A valine on a loop of the target, the ribonuclease VapC from an unclassified Chloroflexota bacterium, offered a binder two holds at once: a hydrophobic side chain and a backbone open to hydrogen bonding.

Target sequence: MTSYFLDTSALVKHYRSEAGSKRVDAIFADAQSKIIISGLAIVEIASAFQRLKNQGDIDDAVLNHALDRFTADATGRLAVVSVDDESLHTARGLVLKHNLRTLDALQLTSAVKSKAQSPVFVAADDNLLAAAKAEGLVTLNPLEQSPTPPEAAPDSPPQ

Starting minibinder, 82 residues: DEENYISFDEDYLKKPEKILDNDDGDDEEYEFELINAFIFLVLFILYYERKGNKEQAEKFKKLFKKLEKHPAFQRLMEEIFS

This is the structural model for those sequences.
């Protein structure tokens, strides 16, 4: 069983088709995956869907369908980490240590609180991924299709 | 730890109301508890709407309207999501 912590930037890719969705969808499709999110993601996703509707990018039917799918996951499949008073102290430390934005630090805080599960930290933000690595988490960027073969493929000379 | 995860047992279901009734509105810890109350209420409303339990969903919607009007909560939402 592999545990994943999905930052909101990664989580939204399951509910709206965009770059990186294929990778995130694969995580959800694996019934043996444990999927962890911060409670803040519930707020952030609701805000994102409402903004898309307000902009005219989706209609009510698309919005309601996406929210219904997320609701089913948030009330069953997803493990949702609470944001408690310890989270503020941890997040402040992470802001100072890694020069993170407040929301990014709170996301990382939730992942650190789940560290006993050894989650792979999934996010589409390079600065946040670097901070997660520094905190001892394995990371995954869903925007990367696959690693470029290492330059240690010596029979491929530059031309 | 499993205790970091939100659940739907009776102790958790009471947390939003206890937070809103707590008049210890001095510090960052209370303001952070208001964020928790928001998260709990959104999740509980969604849960009971999906189960078709209109009575419970309306209970939490009333608490949510009370939270939306809380001045400290309004300041936090502007700071975090502006």
């Amino acid at each position: 069983m592999t545990s994943y912590f999905l930052d909101t930037s990664a989580l939204v890719k399951h509910y709206r088709s965009e770059a990186g969705s294929k990778r995130v969808d694969a995580i959800f499709a694996d019934a043996q995956s444990k999927i962890i999110i911060s409670g803040l993601a519930i707020v952030e996703i609701a805000s994102a869907f409402q903004r898309l509707k307000n902009q005219g990018d989706i209609d009510d039917a698309v919005l309601n369908h996406a929210l219904d799918r997320f609701t089913a996951d948030a009330t069953g499949r997803l493990a949702v980490v609470s944001v408690d008073d310890e989270s503020l102290h941890t997040a402040r430390g992470l802001v100072l240590k890694h020069n993170l934005r407040t929301l990014d630090a709170l996301q990382l805080t939730s992942a650190v609180k789940s560290k006993a599960q050894s989650p792979v930290f999934v996010a589409a933000d390079d600065n946040l991924l670097a901070a997660a690595k520094a905190e001892g988490l394995v990371t995954l960027n869903p925007l990367e299709q696959s690693p470029t073969p290492p330059e240690a493929a010596p029979d491929s000379p530059p031309q | 730890d499993e205790e970091n995860y939100i659940s739907f047992d009776e102790d958790y279901l009471k947390k939003p109301e206890k937070i809103l009734d707590n008049d210890d509105g001095d510090d960052e810890e209370y303001e952070f508890e208001l964020i928790n109350a928001f998260i709990f209420l959104v999740l509980f409303i969604l849960y009971y709407e999906r189960k078709g339990n209109k009575e419970q969903a309306e209970k939490f919607k009333k608490l949510f309207k009370k939270l939306e009007k809380h001045p400290a909560f309004q300041r936090l939402m502007e700071e975090i999501f502006s």

None of these binders was made or tested, so the structures and binding effects are all predictions.

That valine was target V83, which the binder's second helix met with F32, N36 and I39. The binder's N-terminal loop ran along target A79 to S82, and its last helix reached target L103. Below, residues belong to the binder unless marked as the target's.

## Step 1: I6E, D23E and F60A

I6 lay against target V80 and S82, pairing its backbone with the valine's, while D23 and F60 had no lasting contacts. Introducing the three mutations decreased predicted affinity, and no reliable pose emerged. A charge beside the valine or a cavity left by F60 in the fold could have been responsible.

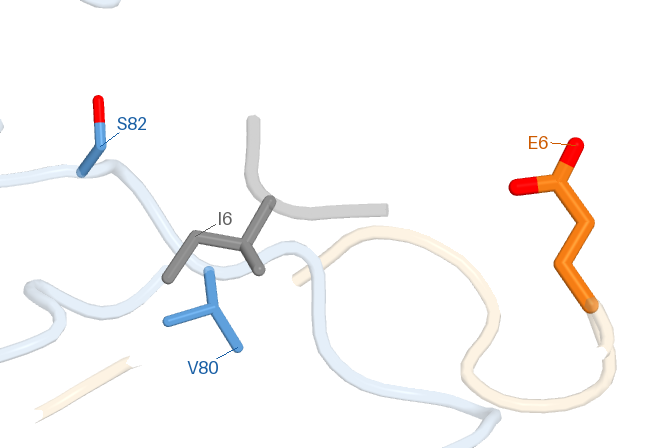
I6E near target V80 and S82, with the old side chain gray, the new one orange and target residues blue. Throughout, dashed lines are the polar contacts of just the one model drawn; a bond that most other predictions lack is treated as absent in the text.

## Step 2: F38Y

F38, on the second helix, rested on target V43. With the starting design as the baseline, F38Y kept predicted affinity about level and was not retained. Tyrosine made the same contact, so its hydroxyl apparently added little.

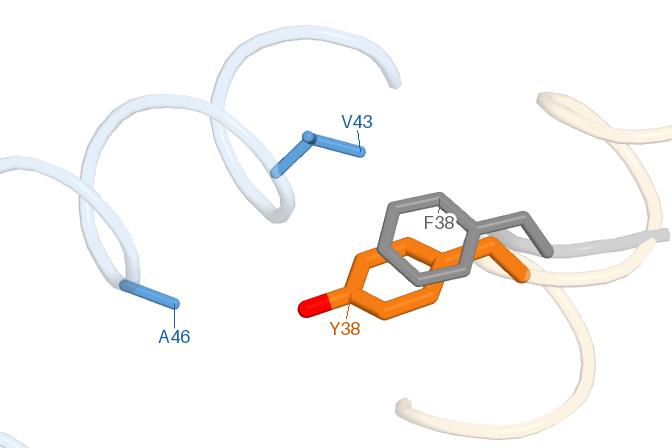
F38Y beside target V43 and A46.

## Step 3: L43R and L46T

Two leucines on that helix were altered: L43, touching target I42 and A74, and L46, touching target T71. The modelled grip loosened, and the pose became uncertain. Charged and polar replacements probably suited this largely hydrophobic patch poorly.

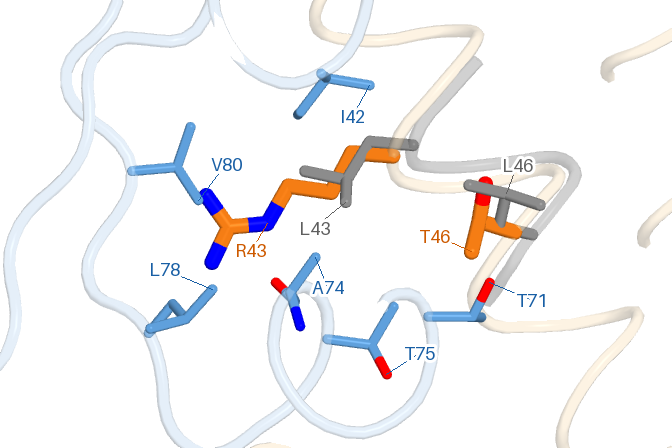
L43R and L46T near target I42, T71 and A74.

## Step 4: I6V and Y47Q

I6 sat on target V80 and S82, and Y47 on target T75. Following I6V and Y47Q, the binder was predicted to bind more weakly and could not be placed reliably. Both mutations removed nonpolar surface, and either might have mattered.

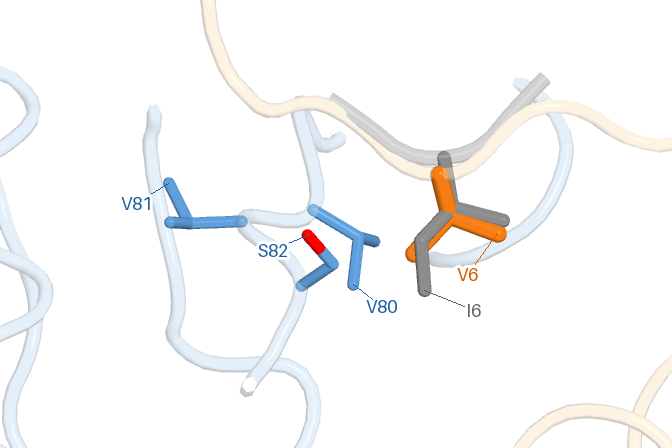
I6V alongside target V80, V81 and S82.

## Step 5: I6H

Here the isoleucine over target V80 and S82 changed alone. In a word, the prediction for I6H was worse. No dependable pose remained, suggesting that a polar ring could not replace branched aliphatic packing at the strand's edge.

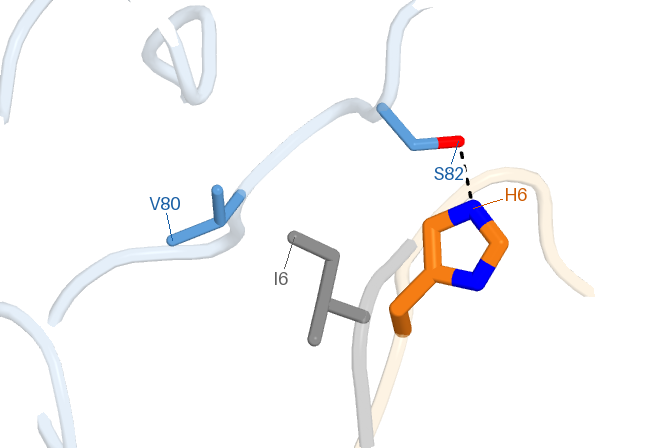
I6H next to target V80 and S82.

## Step 6: V42T

V42, in the second helix, touched target I42. The V42T variant was predicted to bind far more tightly and became the best design so far.

Threonine leaned on target V43 instead. E31 gained a salt bridge to target R92 and I35 reached target L40 and V83, while E28 and F32 left target L88. Since threonine is about valine's size, I suspect a subtle reseating of the helix; no hydrogen bond from it to the target appeared.

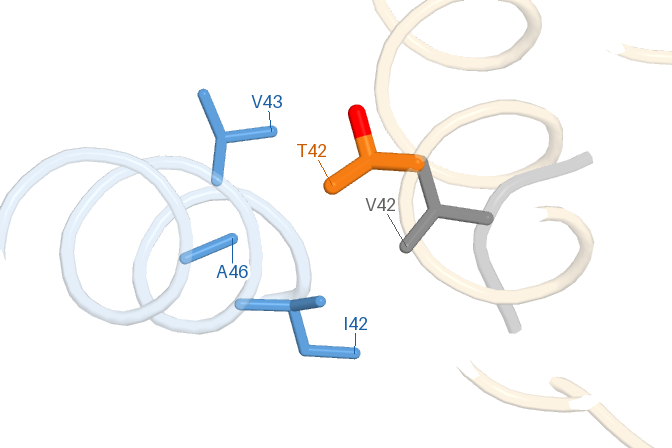
V42T with target I42, V43 and A46.

## Step 7: F38L and L46V

F38 still met target V43, and L46 now met target L67. Introducing F38L and L46V sharply decreased computed affinity and left the pose unresolved. The smaller side chains may have fallen short of the target's helices, though their effects could not be separated.

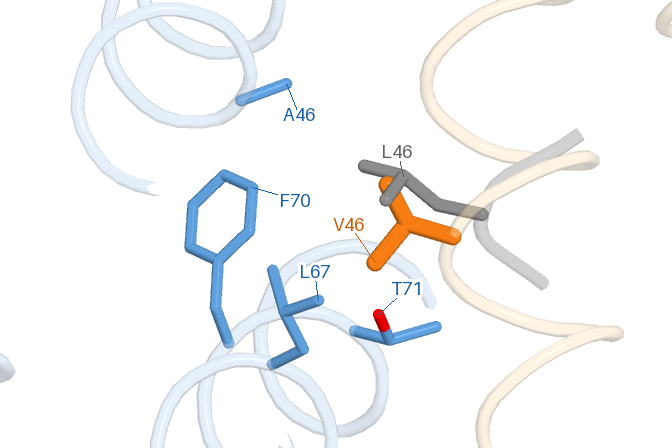
L46V near target A46, L67, F70 and T71.

## Step 8: N4M and L46F

N4 hydrogen-bonded through its backbone to target S82, and L46 lay on target L67. Against the best design so far, N4M with L46F raised predicted affinity, and both were kept.

M4 preserved those bonds and added packing against target K113 and S114, while F46 reached target A46. Nearby, F8 and I39 picked up target I42. Extra hydrophobic surface at either mutated position could explain the gain.

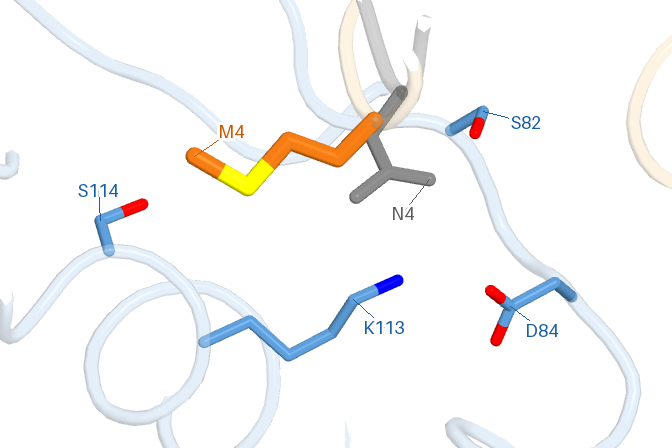
N4M among target S82, K113 and S114.

## Step 9: D26E

The binder was altered at D26, a loop residue with no stable partner on the target. Its predicted grip loosened greatly. Glutamate found no partner either, although F8 and I39 lost target I42 and L43 lost target T71. The contacts did not explain how one added methylene cost so much.

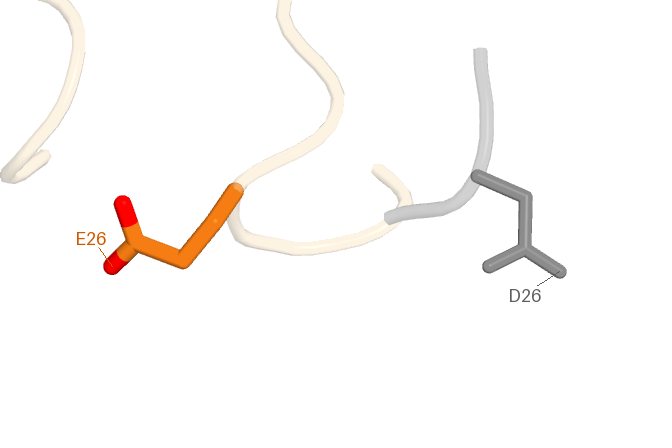
D26E, with no target residue near enough to draw.

## Step 10: Y5W and I80K

Y5 covered target A79, V80 and V81, and I80, in the last helix, touched target L106. Following Y5W and I80K, modelled binding was much weaker.

The pose shifted. W5 added target I36, but K80 only grazed target L103. A charge among leucines is my first suspect, though the larger indole could also have displaced the binder.

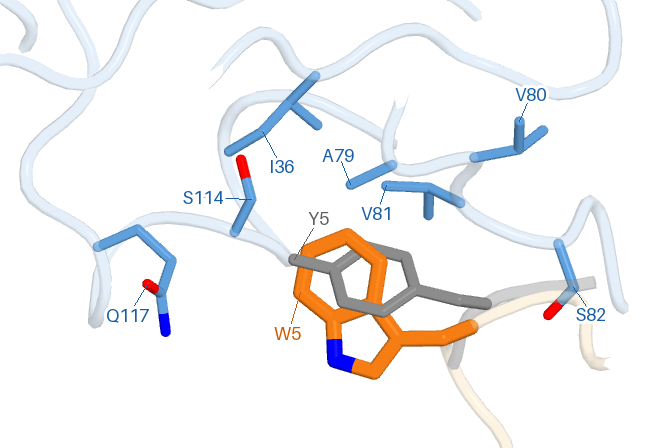
Y5W with target I36, A79, V80 and V81.

## Step 11: Y12I, F32A and Y47I

Y12, in the first helix, had no persistent contact; F32 lay across target V83, D84 and D85, and Y47 on target T71. My one word for the predicted result would be better, and all three mutations were carried forward.

A32 gained a backbone hydrogen bond to target D85, I47 kept target T71, and I12 remained unengaged. F46 picked up target D68 and T71. Alanine may have let the helix approach the target loop, even though E33 neared the like charge of target D85, but no mutation was isolated.

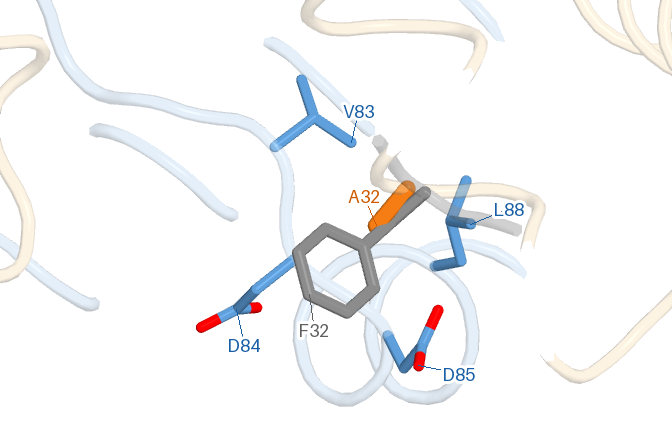
F32A facing target V83, D84, D85 and L88.

## Step 12: A32N

A32 sat against target D84 and D85. The A32N variant was expected to bind far less tightly than the best design so far.

Yet asparagine touched more, adding target V83 and L88 and hydrogen-bonding to the loop's backbone. Burying its amide may have cost more than those bonds repaid, and E29 now replaced E33 beside the acidic target D85.

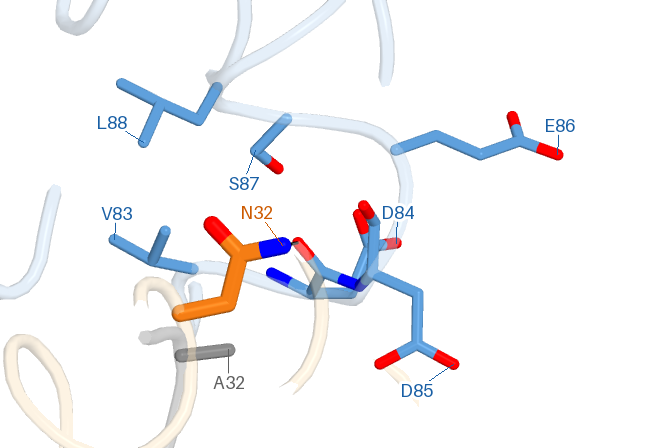
A32N beside target V83 through L88.

## Step 13: E28L and F46L

E28 had no regular partner, whereas F46 spanned target L67, D68 and T71. Introducing E28L and F46L decreased predicted affinity.

L28 found target D85 and L88, but L46 no longer reached target D68. Losing the ring's breadth, or placing leucine beside a carboxylate, plausibly outweighed the new packing.

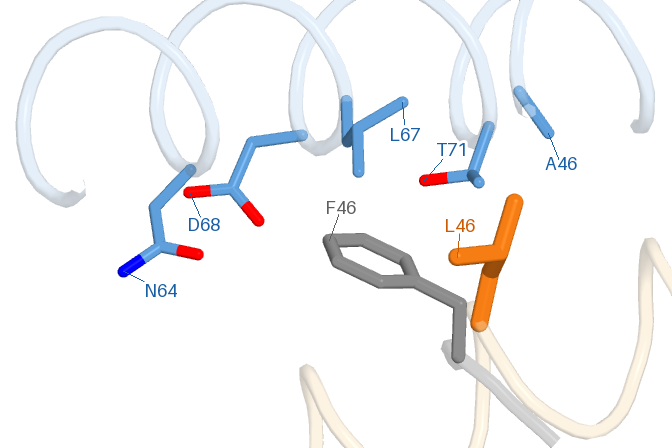
F46L against target L67, D68 and T71.

## Step 14: F8I, R50I and E79I

F8 contacted target I42 and V80, while R50 and E79 formed salt bridges with target D68 and R92, respectively. Relative to the best design so far, the three isoleucines lowered computed affinity steeply.

Both bridges vanished, though I50 lay against target L67 and D68, and I8 traded the phenylalanine's partners for target T75. Nonpolar contact probably could not replace charge pairing, but the lost ring may have contributed too.

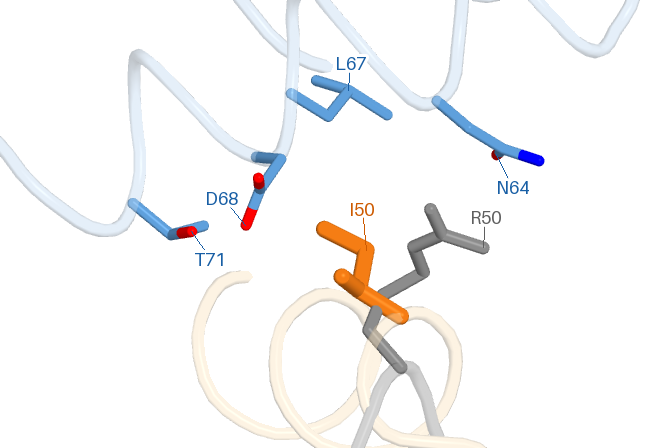
R50I near target N64, L67, D68 and T71.

## Step 15: I6H and L43F

The mutations altered I6, lying along target V80 to S82, and L43, nestled among target I42, T71 and A74. The predicted grip slackened.

F43 added target T75. H6 kept its backbone bond to target V80 but lost its packing, and M4 lost its bonds to target S82. Given step 5, histidine was the likelier cause.

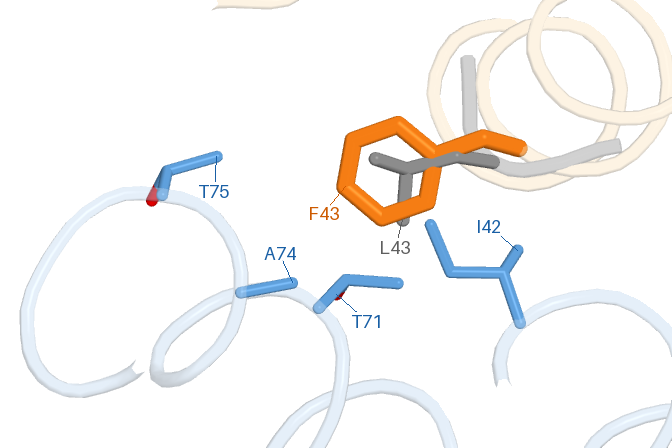
L43F among target I42, T71, A74 and T75.

## Step 16: I12G, F46L and I47V

I12 lacked a consistent contact, F46 covered target L67, D68 and T71, and I47 shared that threonine. After all three were trimmed, the binder was predicted to bind more weakly.

V47 kept its contact, while L46 again missed target D68. The echo of step 13 pointed toward the ring, although glycine could also have destabilized the first helix.

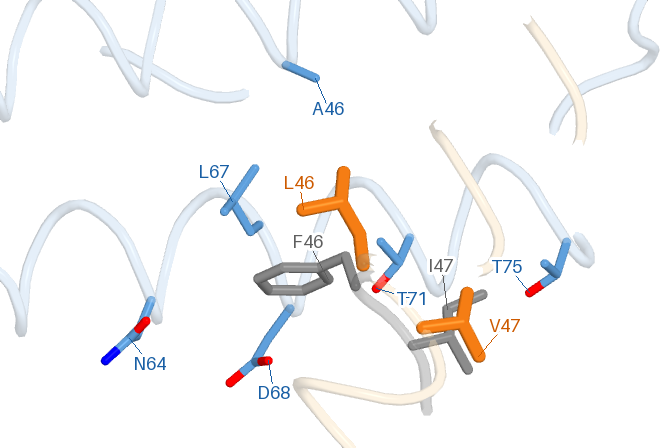
F46L and I47V with target L67, D68, T71 and T75.

## Step 17: E31R and A32L

E31 touched target L88 and paired with target R92, and A32 adjoined target D84 and D85. Summed up briefly, the prediction was much worse.

R31 held no steady contact, and the bridge from E79 to target R92 also disappeared. L32 touched more of the loop but lacked the backbone bond to target D85. Repulsion between arginines and crowding at the loop were both plausible causes.

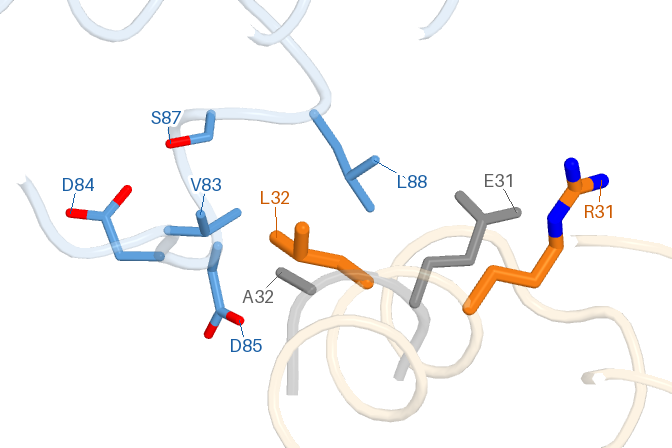
E31R and A32L near target V83, D84, D85 and L88.

## What the target wants from a binder

The best design overall came from step 11. It carried N4M, Y12I, F32A, V42T, L46F and Y47I, and was predicted to bind far better than the start.

Final sequence: DEEMYISFDEDILKKPEKILDNDDGDDEEYEAELINAFIFLTLFIFIYERKGNKEQAEKFKKLFKKLEKHPAFQRLMEEIFS

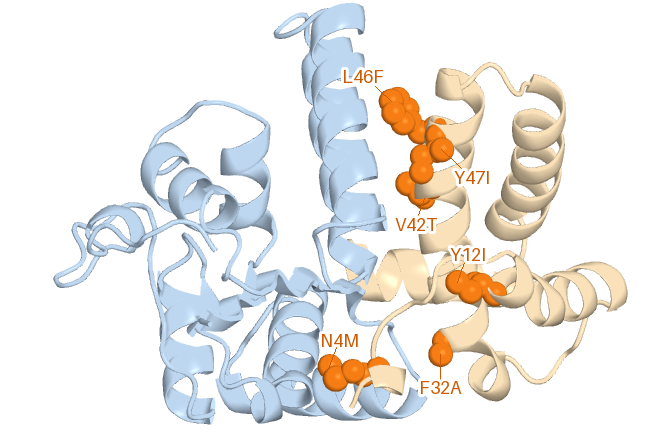
The final complex, with the target pale blue, the binder pale orange and side chains that differ from the start as orange spheres.

The predictions favored an N-terminal loop whose backbone paired with target V80 and S82, backed by packing from M4, Y5, I6 and F8. Position 6 did best as isoleucine.

Along the second helix, they favored hydrophobic I35, I39, L43 and I47, and an aromatic ring at 38 over target V43. Threonine at 42 gave the only gain traceable to one mutation. Phenylalanine at 46 was preferred, though always judged alongside other changes, and position 32 did best as a small alanine. In the last helix, I80 and F81 covered target L103.

Around this core they favored complementary charges, with E31 and E79 meeting target R92 and R50 meeting target D68. They disfavored variants that broke those pairs, put charges on the hydrophobic patches, introduced histidine at 6, shrank residue 46 or enlarged A32, even when new contacts appeared.